Student: The target is a heavy-metal cation transporting ATPase from Bacillaceae, with this sequence: MKEMTIFIKEATSEQPVQTLETILMKMDGIERALVDIEDGEVKITYNENQLSQEQIFLRIKQSGMHPSDGGQ

The starting binder is a nanobody, numbered sequentially along its chain: QVQLVESGGGLVQAGGSLRLSCAASGSISSLDVLGWYRQAPGKQRELVAVILHGVYTDYADSVEGRSTISSDNAKNTVYLQLSSLKPEDTAVYYCNAEKFRGGTFIVDEEYWGQGTQVTVSS

All structures and outcomes here are computed predictions, untested by experiment.

The first step is Y56T+I106T+D108R on the binder. What happens?

Tutor: It is predicted to be about neutral. The mutations swap two larger side chains for threonine and reverse a charge in CDR3, but neither design has a reliable pose to interpret. The start remains the template, the best design so far, on which each step builds.

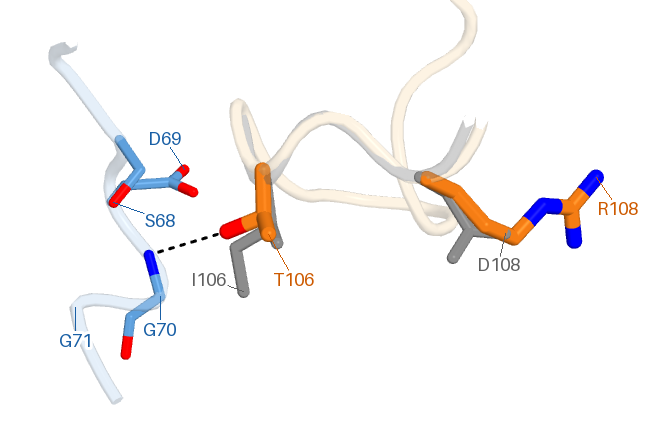
I106T+D108R is shown near target S68, D69, G70 and G71, with old side chains gray, new ones orange and target residues blue. Here and below, any dashes link polar atoms that lie close in one sampled model; the text follows the consensus of the predictions, so the two can differ.

Student: What about Y56M+F100Y+F105P?

Tutor: Computed binding goes down. CDR2 and CDR3 each lose an aromatic ring, and proline restricts the backbone, but the placement is too uncertain to identify a cause.

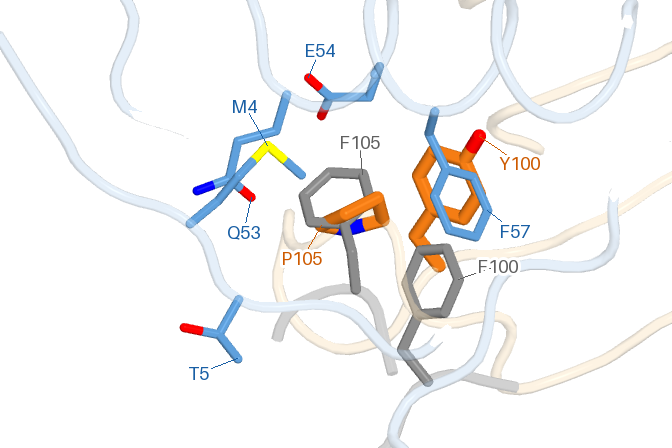
F105P+F100Y is shown with target M4, T5, Q53, E54 and F57.

Student: And L52F+Y56R+F100Y?

Tutor: That is predicted to be deleterious. Extra bulk at 52, a positive charge at 56 and a hydroxyl at 100 still leave the binder without a settled pose.

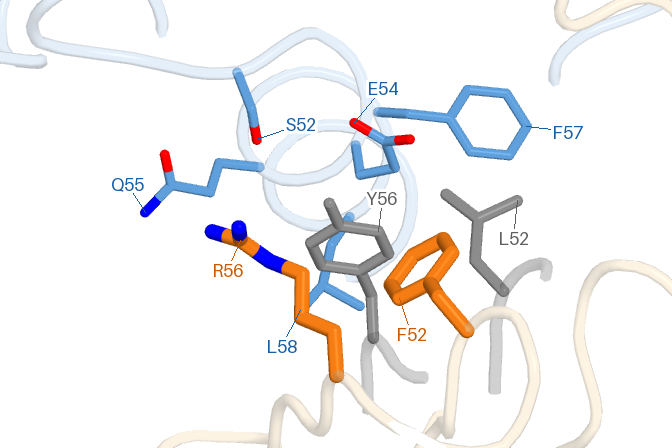
L52F+Y56R appears beside target S52, E54, Q55, F57 and L58.

Student: How does V33Q+L52Y+V107M fare?

Tutor: It is predicted to bind worse. It enlarges a side chain in each CDR, with no dependable contacts to explain the decline.

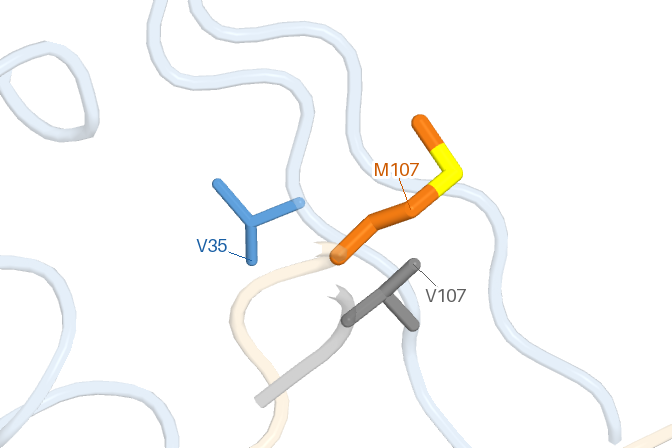
V107M is drawn with target V35.

Student: What does L52I+Y56F+F100W do?

Tutor: It is expected to reduce affinity. Each position keeps its aliphatic or aromatic character, and the docking stays unresolved.

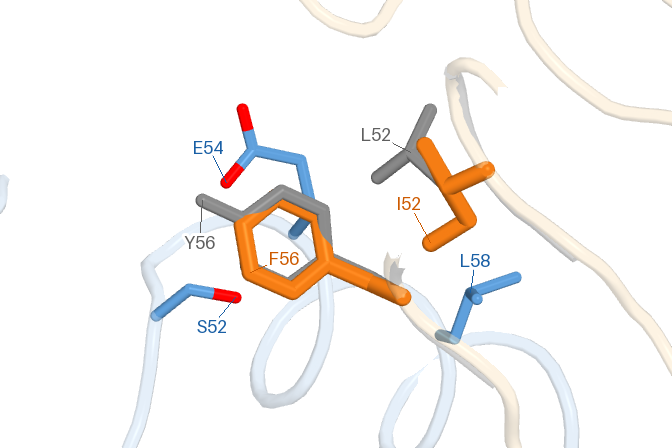
L52I+Y56F is shown with target S52, E54 and L58.

Student: And Y56H+F105H?

Tutor: The pair is predicted to be damaging. Both rings become smaller, polar imidazoles, again with no trustworthy pose. The template is still the start.

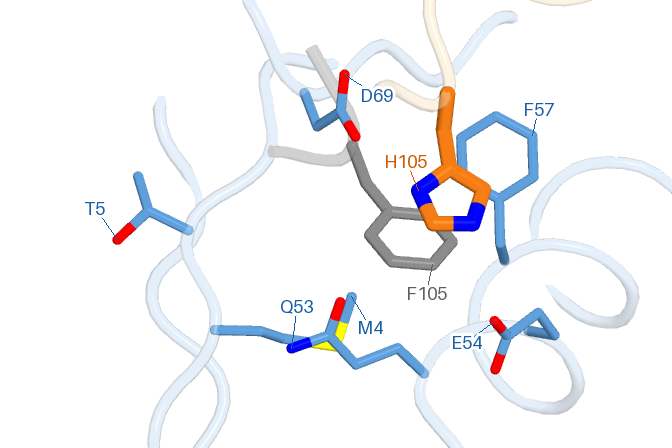
F105H appears with target M4, T5, Q53, E54, F57 and D69.

Student: What comes of F100I+F105Y?

Tutor: It is predicted to bind far better and becomes the template. A well-defined pose emerges, with Y105 in CDR3 resting against target M4, I6, Q53, F57 and P67 and hydrogen bonding to Q53. That largely hydrophobic patch suits an aromatic ring. Binder I100 only grazes target F57, so shrinking it may let the loop settle, though this step cannot separate the two mutations.

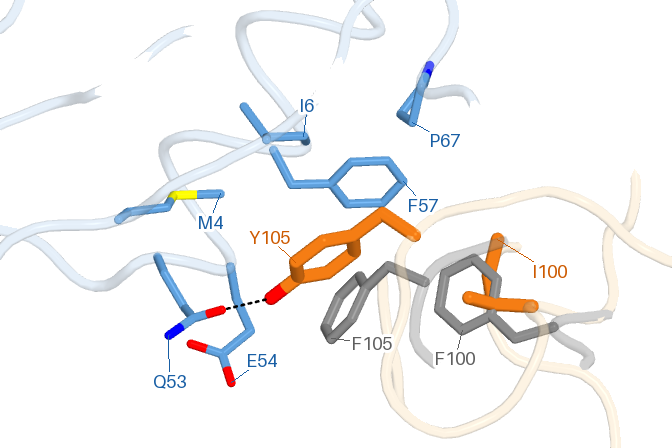
F105Y+F100I is shown with target M4, I6, Q53, E54, F57 and P67.

Student: From there, what about L52W+R101H+I106V?

Tutor: It is predicted to be beneficial, and all three carry forward. W52 in CDR2 meets target E54, F57 and L58 as leucine did, perhaps covering that helix more fully. In CDR3, H101 gives up arginine's salt bridge to target D69, while V106 keeps target S68 but loses P67 and D69. Elsewhere, binder Y56 gains contact with target S52 and Q55, and binder D58 with target R59. The CDR2 gains may outweigh the CDR3 losses.

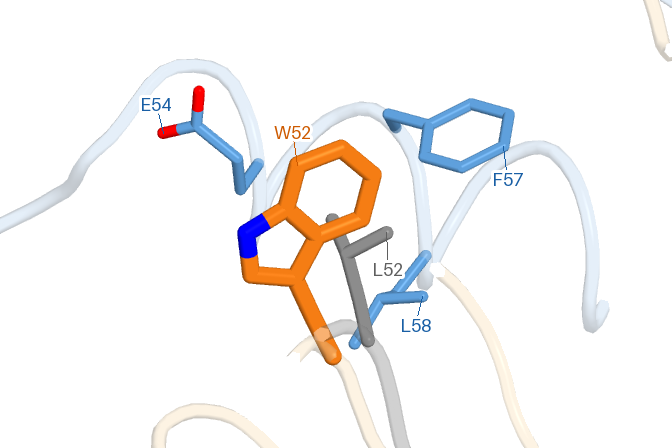
L52W is drawn beside target E54, F57 and L58.

Student: What happens with Y56R+Y105R?

Tutor: Computed binding falls sharply, and the pose becomes uncertain. Binder Y56 lay against target S52, E54 and Q55, while binder Y105 covered the hydrophobic patch and hydrogen bonded to target Q53 and E54. Flexible, charged arginines probably replace that ring packing poorly, even with a glutamate nearby.

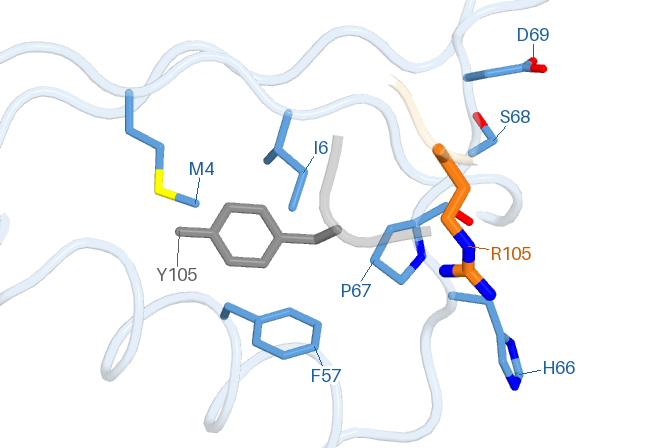
Y105R is shown with target M4, I6, F57 and H66 through D69.

Student: And V50Y+Y59R+G103R?

Tutor: This is predicted to be strongly deleterious, leaving no reliable pose. Binder V50 sat against target L58 and K61, where tyrosine may not fit. Binder Y59 and G103 only brushed target Q62 and T5, respectively, but either arginine could also contribute.

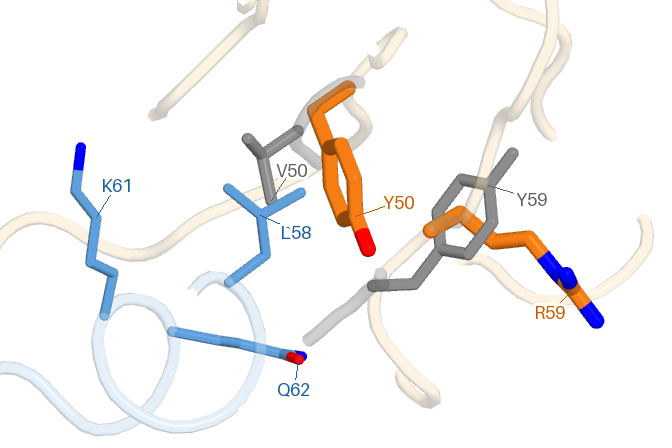
V50Y+Y59R appears with target L58, K61 and Q62.

Student: How about Y56F+Y59D+Y105F?

Tutor: It is predicted to bind far worse. F56 keeps none of tyrosine's steady contacts, and binder D58 loses its hold on target L58 and R59, including the salt bridge to R59. Binder D59 gains a backbone hydrogen bond to target Q62, and F105 still covers the hydrophobic patch. That suggests the trouble lies in CDR2.

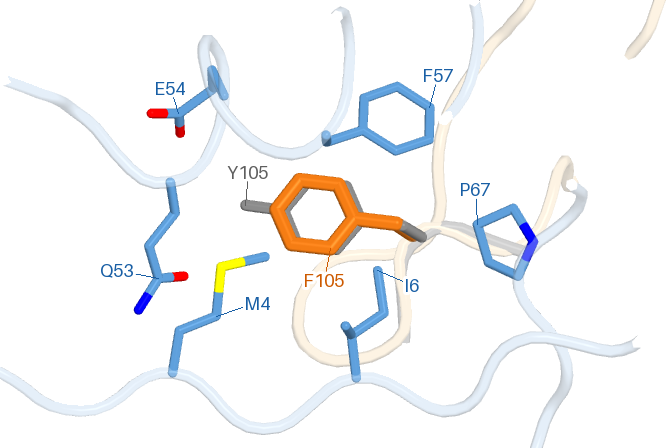
Y105F is drawn with target M4, I6, Q53, E54, F57 and P67.

Student: What does V33L+T57R+E98Q do?

Tutor: It is expected to reduce affinity greatly. Binder E98's salt bridge to target K61 becomes a hydrogen bond. L33 in CDR1 still touches target F57 and K61, while binder R57 loses threonine's faint contact with target L58. Binder D58 and I100 lose packing too. Removing the charge pair is a plausible cause, though it is not isolated.

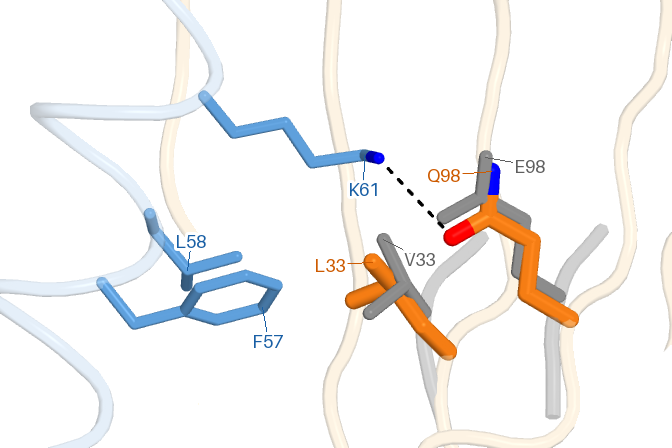
V33L+E98Q is shown beside target F57, L58 and K61.

Student: And H53R+I100V+Y105F?

Tutor: That is predicted to be advantageous and gives the new template. F105 loses tyrosine's hydrogen bonds but nestles against target M4, I6, Q53, E54, F57 and P67, so the hydroxyl appears dispensable. V100 touches target F57 more lightly than isoleucine did, and binder position 53 has no steady contact before or after. Binder D58 adds a backbone hydrogen bond to target Q62, and V106 reaches target P67. No single mutation can take the credit.

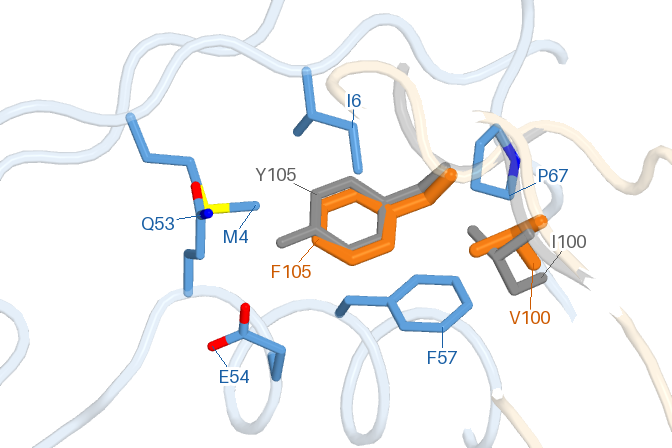
Y105F+I100V appears with target M4, I6, Q53, E54, F57 and P67.

Student: What follows from W52I+T57I+E98D?

Tutor: It is predicted to be severely damaging, with no clear pose. Isoleucine offers less surface than W52 did to target E54, F57 and L58, and the shorter aspartate may not reach target K61. Binder T57 had only skimmed target L58.

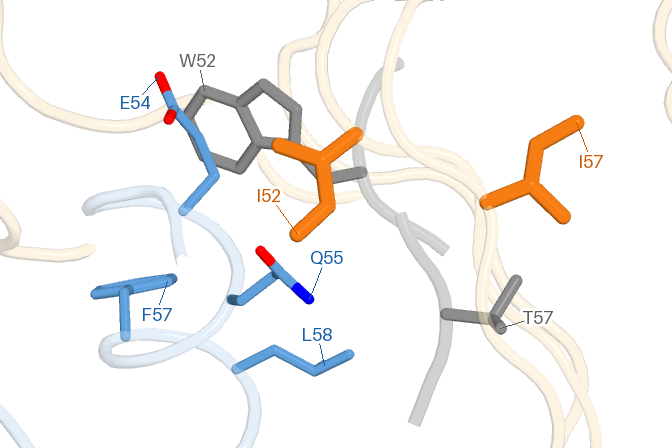
W52I+T57I is drawn with target E54, Q55, F57 and L58.

Student: How does V50W+Y59L fare?

Tutor: Computed binding drops steeply, and the placement is unreliable. Again a large ring replaces the valine facing target L58 and K61, which suggests crowding. However, both steps that enlarge position 50 also remove binder Y59, so its loss could matter despite its slight contact with target Q62.

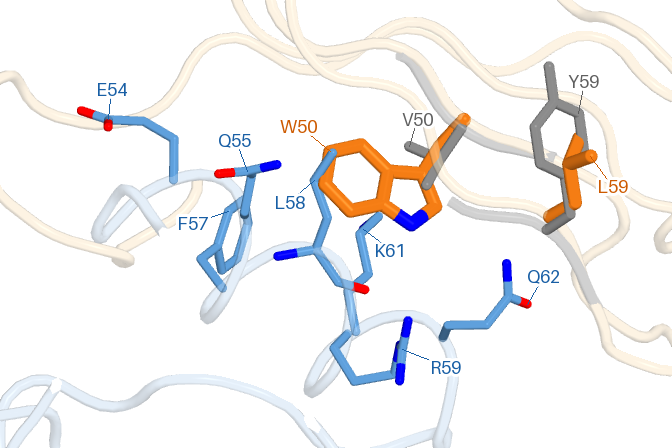
V50W+Y59L is shown with target residues including L58, K61 and Q62.

Student: What about T57W+D58T?

Tutor: It is predicted to bind worse. Binder T58 still touches target L58 and Q62 and hydrogen bonds to the latter, but lacks aspartate's salt bridge to target R59. Binder W57, despite its size, only grazes target L58. Binder Y59 gains a backbone hydrogen bond to target Q62, while binder V50 loses its packing. The missing charge pair may account for part of the decline.

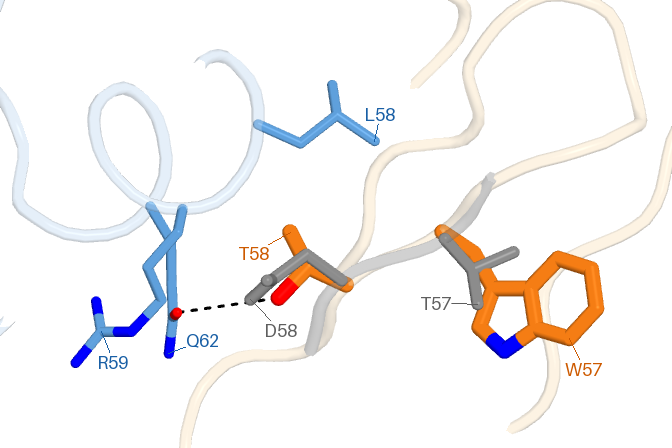
D58T+T57W appears beside target L58, R59 and Q62.

Student: And Y56N+D58L+T104K?

Tutor: This is predicted to be highly deleterious, and no firm pose remains. Asparagine removes the ring facing target S52, E54 and Q55, and leucine cannot form a salt bridge with target R59. Those losses seem likelier causes than replacing T104, which only brushed target I6 and P67.

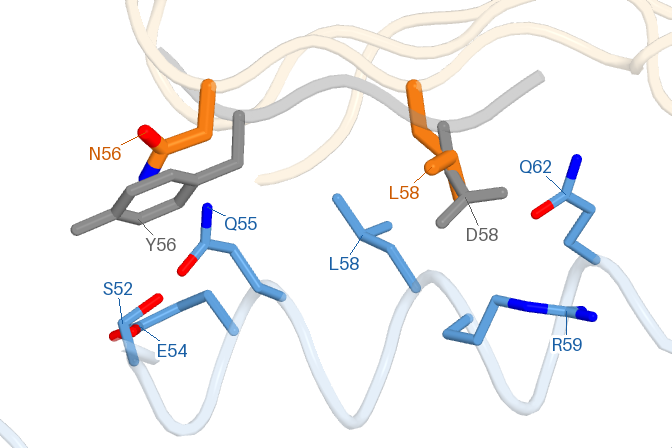
D58L+Y56N is drawn with target S52, E54, Q55, L58, R59 and Q62.

Student: What does F105W+V106I do?

Tutor: It is expected to reduce affinity. W105 keeps most of phenylalanine's contacts and hydrogen bonds to target Q53, but loses target P67. Position 106 shifts from target P67 and S68 to D69. Binder V50 also loses target K61, and binder D58 its backbone hydrogen bond to target Q62, so the added bulk may nudge the whole interface.

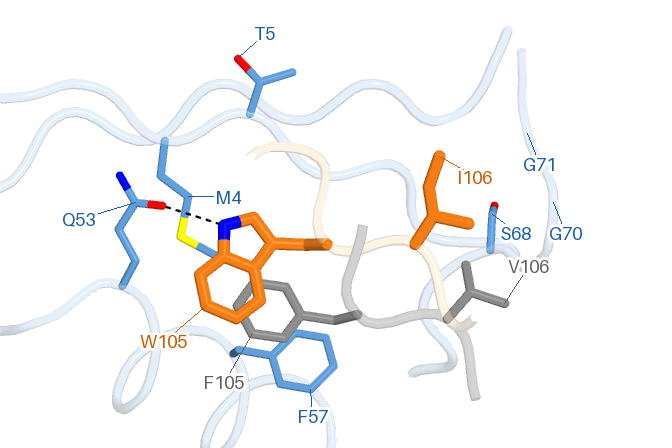
F105W+V106I is shown with target M4, T5, Q53, F57, S68, G70 and G71.

Student: Which design is best overall?

Tutor: The template from the H53R+I100V+Y105F step, which is predicted to bind far better than the start. It carries L52W+H53R+F100V+R101H+I106V, with position 105 back at phenylalanine: QVQLVESGGGLVQAGGSLRLSCAASGSISSLDVLGWYRQAPGKQRELVAVIWRGVYTDYADSVEGRSTISSDNAKNTVYLQLSSLKPEDTAVYYCNAEKVHGGTFVVDEEYWGQGTQVTVSS

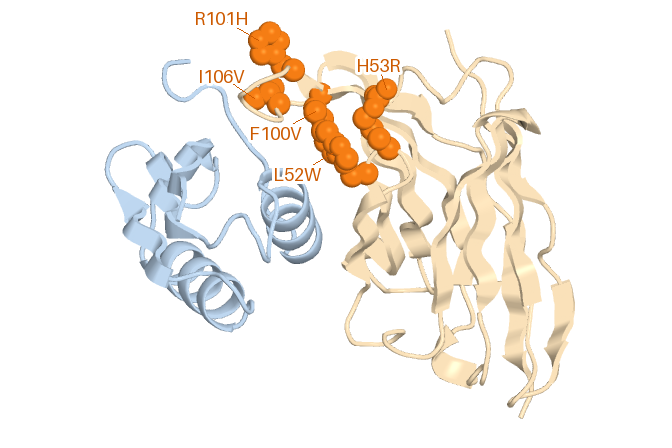
The final complex shows the target in pale blue and the binder in pale orange, with side chains that differ from the start as orange spheres.

Student: What does this target want from a binder?

Tutor: The predictions favor phenylalanine or tyrosine at binder 105, on the patch formed by target M4, I6, F57 and P67. Along the target helix, they favor aromatic W52 and Y56 on the binder, supported by aliphatic V33, L47 and V50. They also favor two charge pairs, binder D58 with target R59 and binder E98 with target K61. Modest aliphatic side chains suit binder positions 100 and 106.

They disfavor large rings at binder 50, replacing the tyrosines at 56 or 59, neutralizing either acid, shortening the one at 98, and arginine or tryptophan at 105. Since every step combines mutations, each of these preferences is an inference.